The binder covered a largely nonpolar surface on its target, an excisionase-family DNA binding domain protein from Mycobacteroides abscessus. This surface comprised one face of a helix, the glycine-rich loop that followed it, and the start of a neighbouring helix. All structures and outcomes described here came from computation, and none was measured by experiment.

Target sequence: MTTASDIRHAHHEAGHAVAAVHRGGFVQEVQLAGDDPDDIGYVKHWSSPANAPFVTFAGPWAEAKWDTMTEPDTTMDEALDLAWAENCDGDTDKYNALVDQLQAAADELGLGPIGAAWETDWQDELDELWPWIRCVAAELLDGVVVDHERIVAAKERAERAQRVPHARPAPVAREPELLTRAAAARRLGVAPRTVTRLIAEGRLRTETVDGKVFTRPEWIAEAKAAGLGGRGDWRVPAGMLTVSQAAARAGVSQDRVRAAIETGVLVAHRGGTEKRTVWGIRVEDLDGWVTERAA

Starting binder, an 89-residue miniprotein: MIRFDRYEFNIENMTIDQLKILVAAYAAEFRRAEEQNPSEEVKEIEEEFIEAVKKLAEAIKNGGEEEVRELVKEILKIMEEAGFPLRFP

Folding the sequences together gives this model.
């Protein structure tokens, strides 16, 4: 039985596969979980080292994009924060390592900062690829082991689908009282990734519907009463970047951005409460920091 | 056209930051190759690459986008001659 989690995962793997082919790479095969019940799927591909960060980002991005289509009240920023947190032992760590390696190489060569608008420009590029990603995900959900030729062929089908309006995917049918993880984060006053952590630690009770995780207002109230909530808005004002967005734009890891904020070399705006810090970074301050690092 | 013709086709549409990423990625490949299998051939190719990158860095400072793109194409030719990591089918 295909669950919402299976569908999200199919888009994640299709994101990798399409991104690789789009940037001139080769995909030997893509499949979802096979005969091994512990396998969640994989992409075997080759990409130029220059494209590895983009291809790595495309998986979590496609996952997040899908979530915004099936959870209308979830923003792309919230969905990306959740996707990065859910992939911290995989694509997130790989992405951060790749970005750090590339910036170190650029520093040695005197090229200056390499990462302005990585995440933003790449999101625009991936948005253009979304119909193609959807077609490949559909094949994966049909149980097809997808190879390079099938991905290339899917592009033409995707282009035809763009010319004809088609229905948005239906959200998971659920009781009105059930809240998405993003809505829970807003009510708790924490980042979406904190909700993921609380769920993983068993500190926020949840209900799974069709493989998708929800929670309830009364369980959020219990978490607040237990002191698990924040008092601030994790979101930053319009025109400011999150740590994740700043890292992507600067071409560095999130840890490096946080370290720069902590040492005071990167100007950031404190949000949240005195006990919880949510950083907002102005684009001009980030770009200035990137320029000074290159000097 | 050879494999980096896709890069040349994309090179005309790539931002300066994307071009920096491309060059930085190949520099990382030279370092990795030299660390794993040091040889005079790899070092000589790396030296040629570094010289081309110095010109690129100067062109970037001067804001000459056409010169930057031409220098990136030259760097890719060095990589092709070296047989460096363009083994995509």

Each binder mutant was compared with the baseline, the best design up to that point. Mutations always refer to the binder.

The first mutant was R31K/A57Y. R31, in the binder's first helix, formed a salt bridge with target E108, while A57, in its second, grazed target L109, G110 and L111. Predicted affinity fell sharply, and no reliable complex emerged. Lysine conserves the charge, so crowding of the target loop by tyrosine was the likelier cause, though the mutations were not separated.

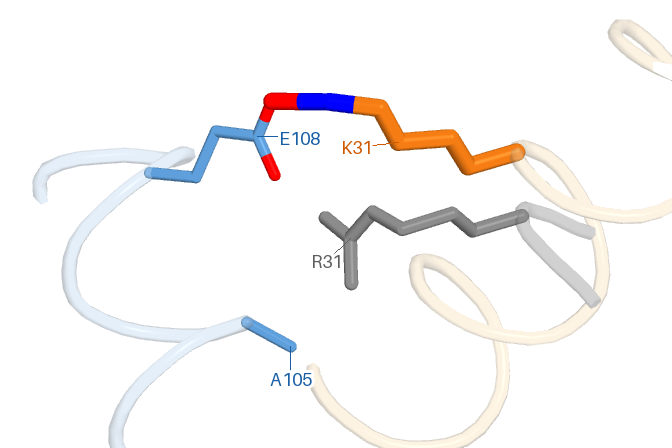
R31K beside target A105 and E108, with the old side chain gray, the new one orange and target residues blue. Dashes in these pictures mark polar contacts in a single prediction; the text counts only contacts that most of the models share.

In R6I/K20F, loop residue R6 had only brushed target G24, whereas K20, in the first helix, hydrogen-bonded to the backbone of target L111 and P113 and lay against L111 and I114. Relative to the baseline, this was a poorer binder in the model. I6 made no lasting contact, F20 met target W118, and the binder moved, loosening the hold of its A24 and A25. A phenyl ring cannot replace lysine's hydrogen bonds, which may explain the loss.

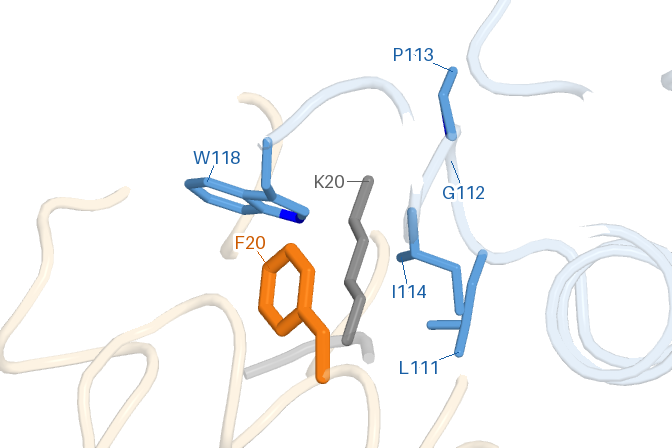
K20F with target L111, G112, P113, I114 and W118.

Y26L/F88M altered a first-helix residue and a loop residue, neither in regular contact with the target. The mutant was predicted to bind about as before. The replacements also stayed clear of the target, which probably accounted for the tolerance.

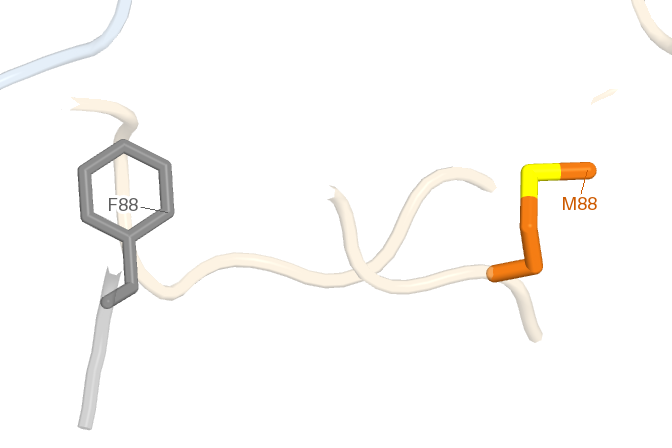
F88M, with the old binder overlaid on the new pose and no target residue near enough to draw.

A25G/R31K removed a first-helix methyl group that rested on target P49 and A50, and changed the partner of target E108. Computed binding was preserved. G25 lightly touched target P49, A50 and L102, and K31 kept the salt bridge. Either cation apparently served, which cast further suspicion on A57Y in the first mutant.

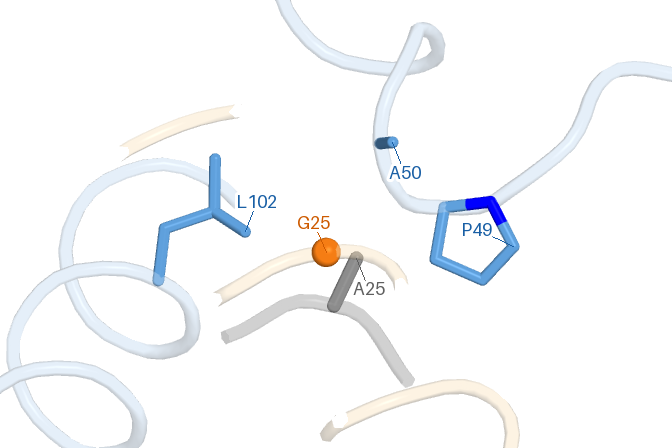
A25G with target P49, A50 and L102.

R31K/L56G combined the same lysine with removal of a second-helix leucine that lay against target L111. This variant was predicted to bind worse than the baseline. The salt bridge survived, but G56 no longer reached the target. Glycine was the probable culprit, since it gave up a hydrophobic contact and tends to destabilize helices.

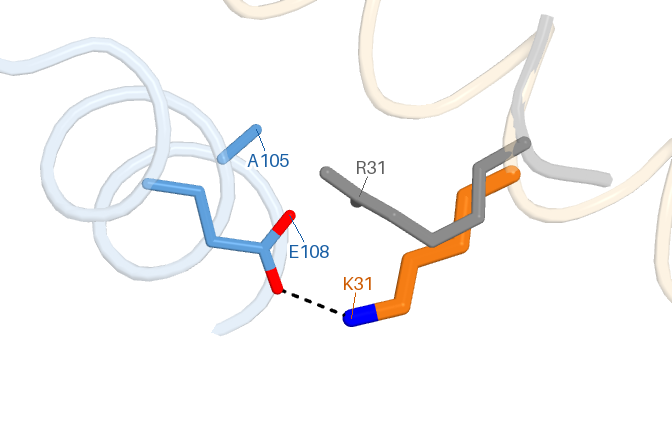
R31K with target A105 and E108.

K20F alone replaced the lysine that bonded to the target's loop backbone. The mutant was a weaker binder by prediction. F20 touched target L111, G112, I114 and W118, but the binder again shifted, and its I21, A24 and A25 each lost a contact. Binder D17 gained a salt bridge with target R23 and a hydrogen bond to W122, evidently too little compensation. This mutation therefore sufficed for a loss, suggesting that the loop needed a hydrogen-bond donor more than extra nonpolar surface.

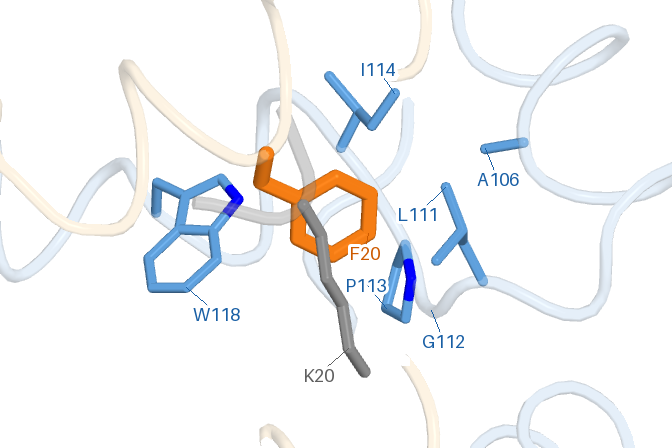
K20F with target A106, L111, G112, P113, I114 and W118.

L22Q/E29R changed two first-helix residues, which had rested on target A50 and P49, respectively. Predicted affinity dropped steeply, and the binder could not be placed with confidence. A polar amide beside alanine or the charge reversal could each have been responsible.

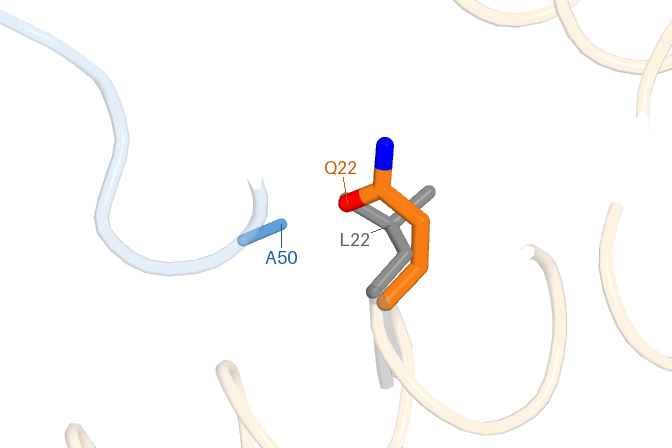
L22Q with target A50.

A24F enlarged a first-helix alanine seated against target L102 and A106. Compared with the baseline, it made a far poorer binder in the calculation, with no dependable binding arrangement. The helices probably approached too closely here to admit an aromatic ring.

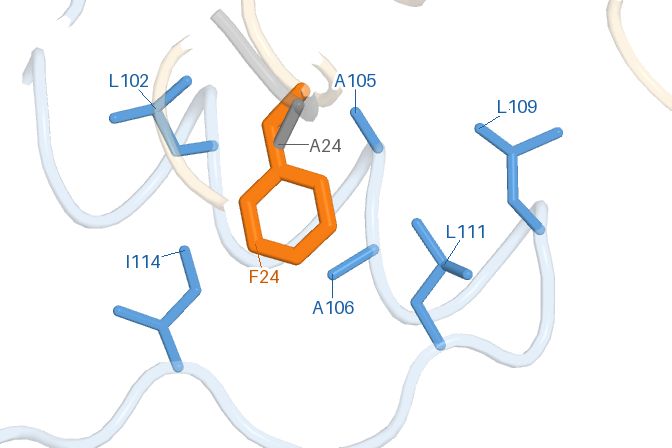
A24F amid target L102, A105, A106, L109, L111 and I114.

A28I, one helical turn farther along, replaced an alanine that just reached target A105. The binder was now predicted to bind more readily. I28 nestled against target Q101, L102 and A105, and binder I21 gained contact with L102. The branched side chain seemed to fill space that alanine had left empty. This mutant became the baseline.

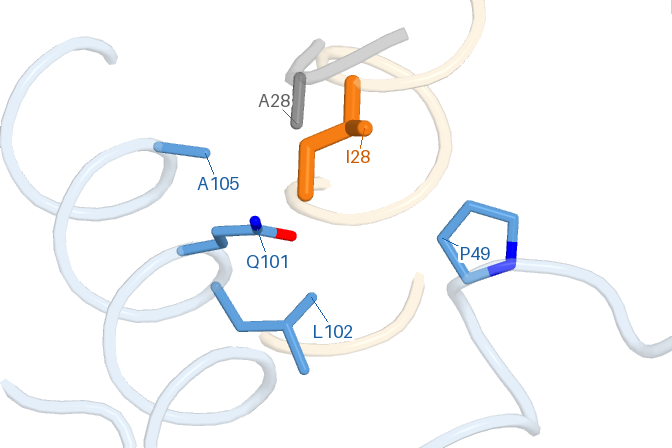
A28I with target P49, Q101, L102 and A105.

I21T/A25G reduced two first-helix residues: I21 had touched target L102, I114 and W118, and A25 had touched A50. Modelled binding improved, and both mutations were carried forward. T21 retained only L102 and G25 skimmed its neighbours, while binder D17 reached target G115 and binder Y7 reached target H22. Smaller side chains may have let the helix settle differently, but the contacts did not clearly explain the gain, and neither mutation was tested alone.

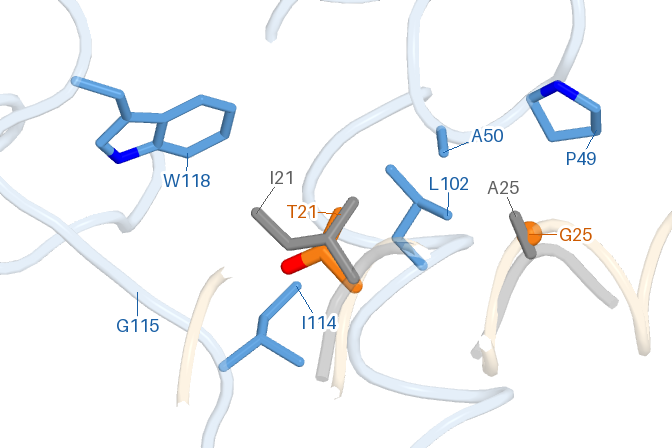
I21T/A25G with target P49, A50, L102, I114, G115 and W118.

I16V shortened a first-helix residue that had no persistent target partner. The variant was computed to be about as good as the baseline. Valine likewise stayed out of the interface, so the missing carbon presumably mattered little.

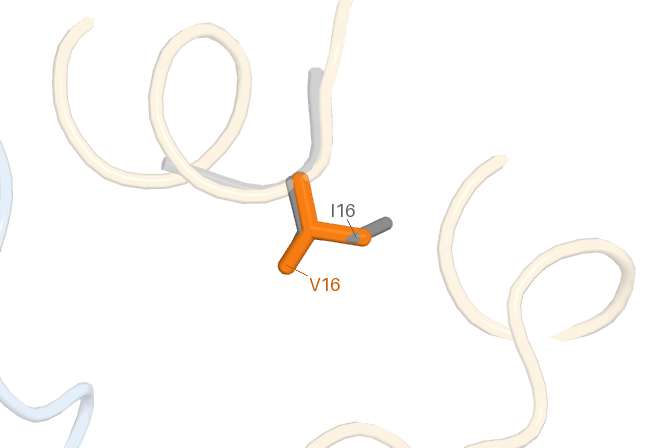
I16V, with no target residue close enough to draw.

K20E/I28F changed both the lysine bonded to the target loop and the isoleucine now lying against target P49, Q101, L102 and A105. The mutant was predicted to be a much weaker binder and yielded no trustworthy complex. Glutamate cannot donate hydrogen bonds to backbone carbonyls, and phenylalanine may have overfilled its site; their shares of the damage were unresolved.

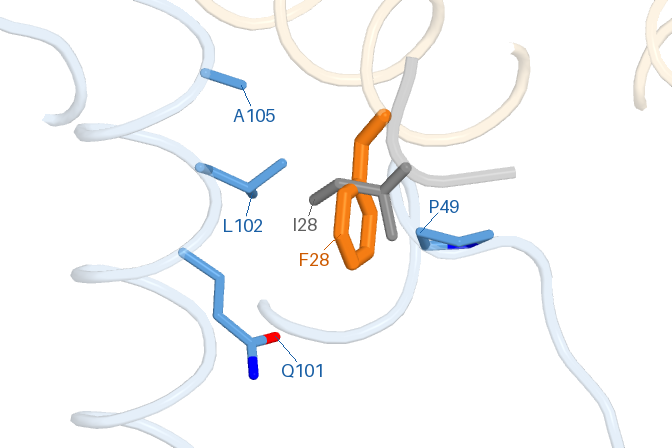
I28F with target P49, Q101, L102 and A105.

I50L exchanged isomers at a second-helix position that grazed target L109. Predicted affinity stayed essentially as it was. Leucine made the same marginal contact, apparently too slight for branching to matter.

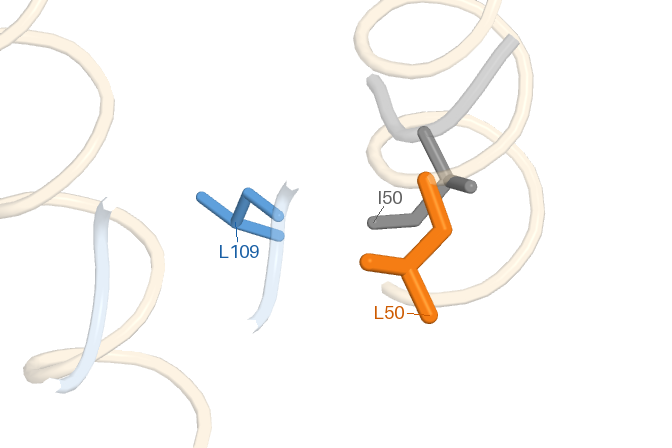
I50L with target L109.

I2V/R3K made two conservative changes in the binder's N-terminal loop, where neither residue held on to the target. The result was an equivalent binder in the model. Neither new residue engaged the target, consistent with a minor role for these positions.

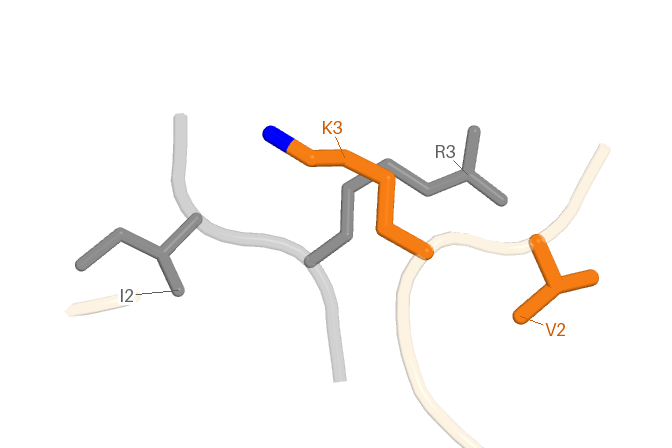
I2V/R3K, with the old binder overlaid on the new pose and no target residue within drawing range.

In A27L/E70R, first-helix A27 had rested on target L109, and third-helix E70 had no stable target contact. The mutant was expected to bind more readily, and it became the baseline. L27 spanned target A105, E108 and L109, while R70 made no lasting contact. Binder D17 and T21 gained hydrogen bonds to the backbone of target G115 and to W118, respectively, although binder F4 and Y7 each lost a contact. Leucine's wider coverage of the target helix was the plausible cause, but a contribution from the charge reversal could not be excluded.

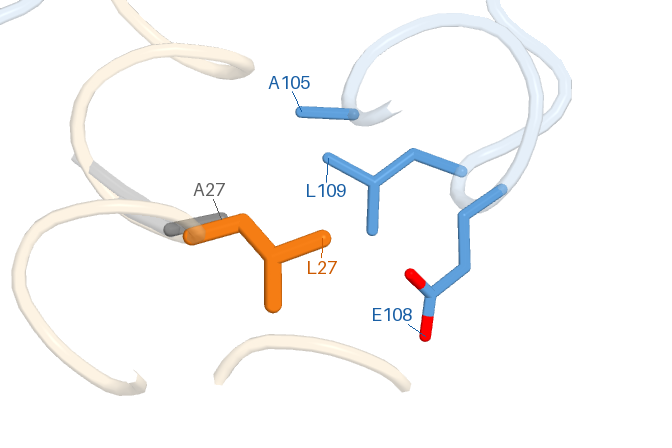
A27L with target A105, E108 and L109.

R3D/F88A changed two loop residues: R3 lacked a regular partner, and F88 now leaned on target W46. Predicted binding was largely unchanged. D3 stayed uninvolved, and A88 lay against target G25, F26 and W46, so a ring seemed unnecessary there. The hydrogen bond from binder T21 to target W118 disappeared without evident cost.

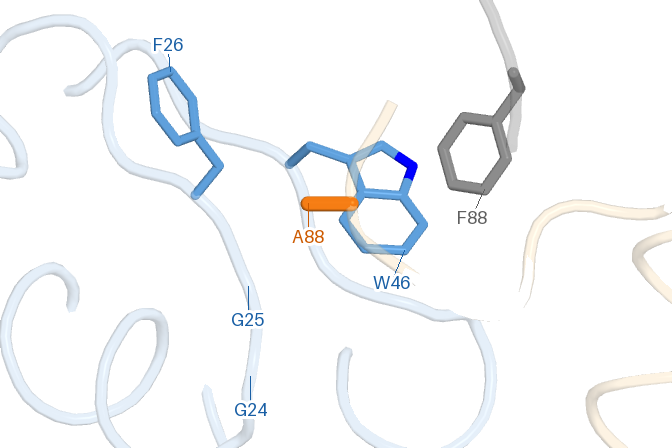
F88A with target G24, G25, F26 and W46, the old binder overlaid on the new pose.

R3G/I50L removed the noncontacting arginine and again replaced the isoleucine that brushed target L109. The variant matched the baseline in computed binding. G3 found no partner, and L50 still grazed L109. Binder T21 lost its bond to target W118 and binder V53 its contact with L111, suggesting that neither was essential.

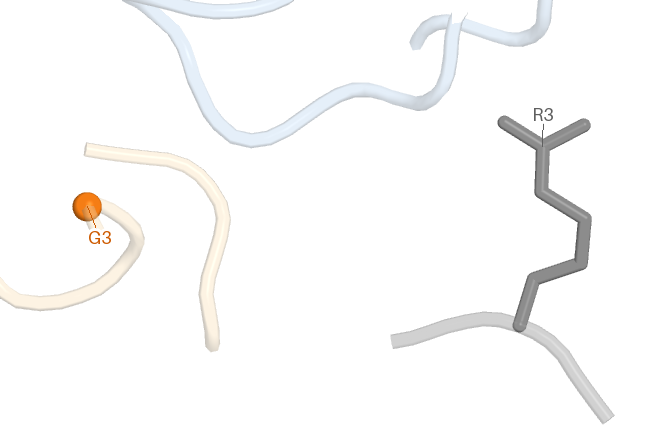
R3G, with the old binder overlaid on the new pose and no target residue close enough to show.

The best design overall therefore carried I21T/A25G/A27L/A28I/E70R. It was predicted to bind far better than the starting design, with a confidently modelled interface.

Final binder: MIRFDRYEFNIENMTIDQLKTLVAGYLIEFRRAEEQNPSEEVKEIEEEFIEAVKKLAEAIKNGGEEEVRRLVKEILKIMEEAGFPLRFP

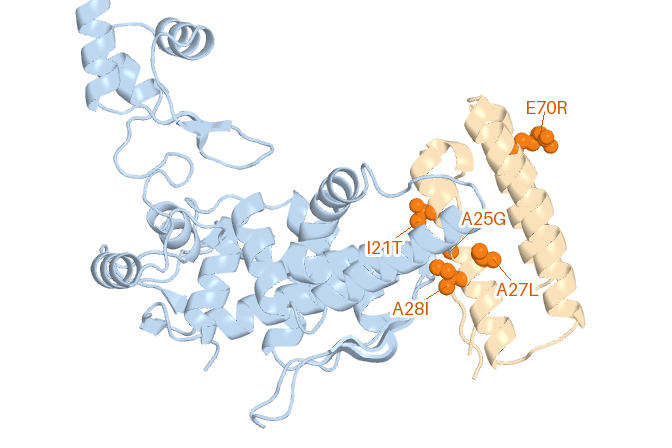
The whole final complex, with the target pale blue, the binder pale orange and side chains that differ from the start as orange spheres.

The predictions favored a binder whose first helix followed the contours of the target helix: a small alanine at 24, and larger aliphatic residues at 27 and 28 to cover target L102, A105 and L109. Threonine at 21 with glycine at 25 also suited this face. Polar anchors flanked it, with lysine at 20 and aspartate at 17 bonding to the target's loop backbone, and arginine or lysine at 31 pairing with target E108. From the second helix, hydrophobic F49, V53 and L56 covered target L109 and L111. Binder positions 2, 3, 16, 26, 50 and 88 tolerated the changes tried. The predictions argued against phenylalanine at 20 or 24 and against the pairs L22Q/E29R and K20E/I28F, and, less directly, against glycine at 56 and tyrosine at 57.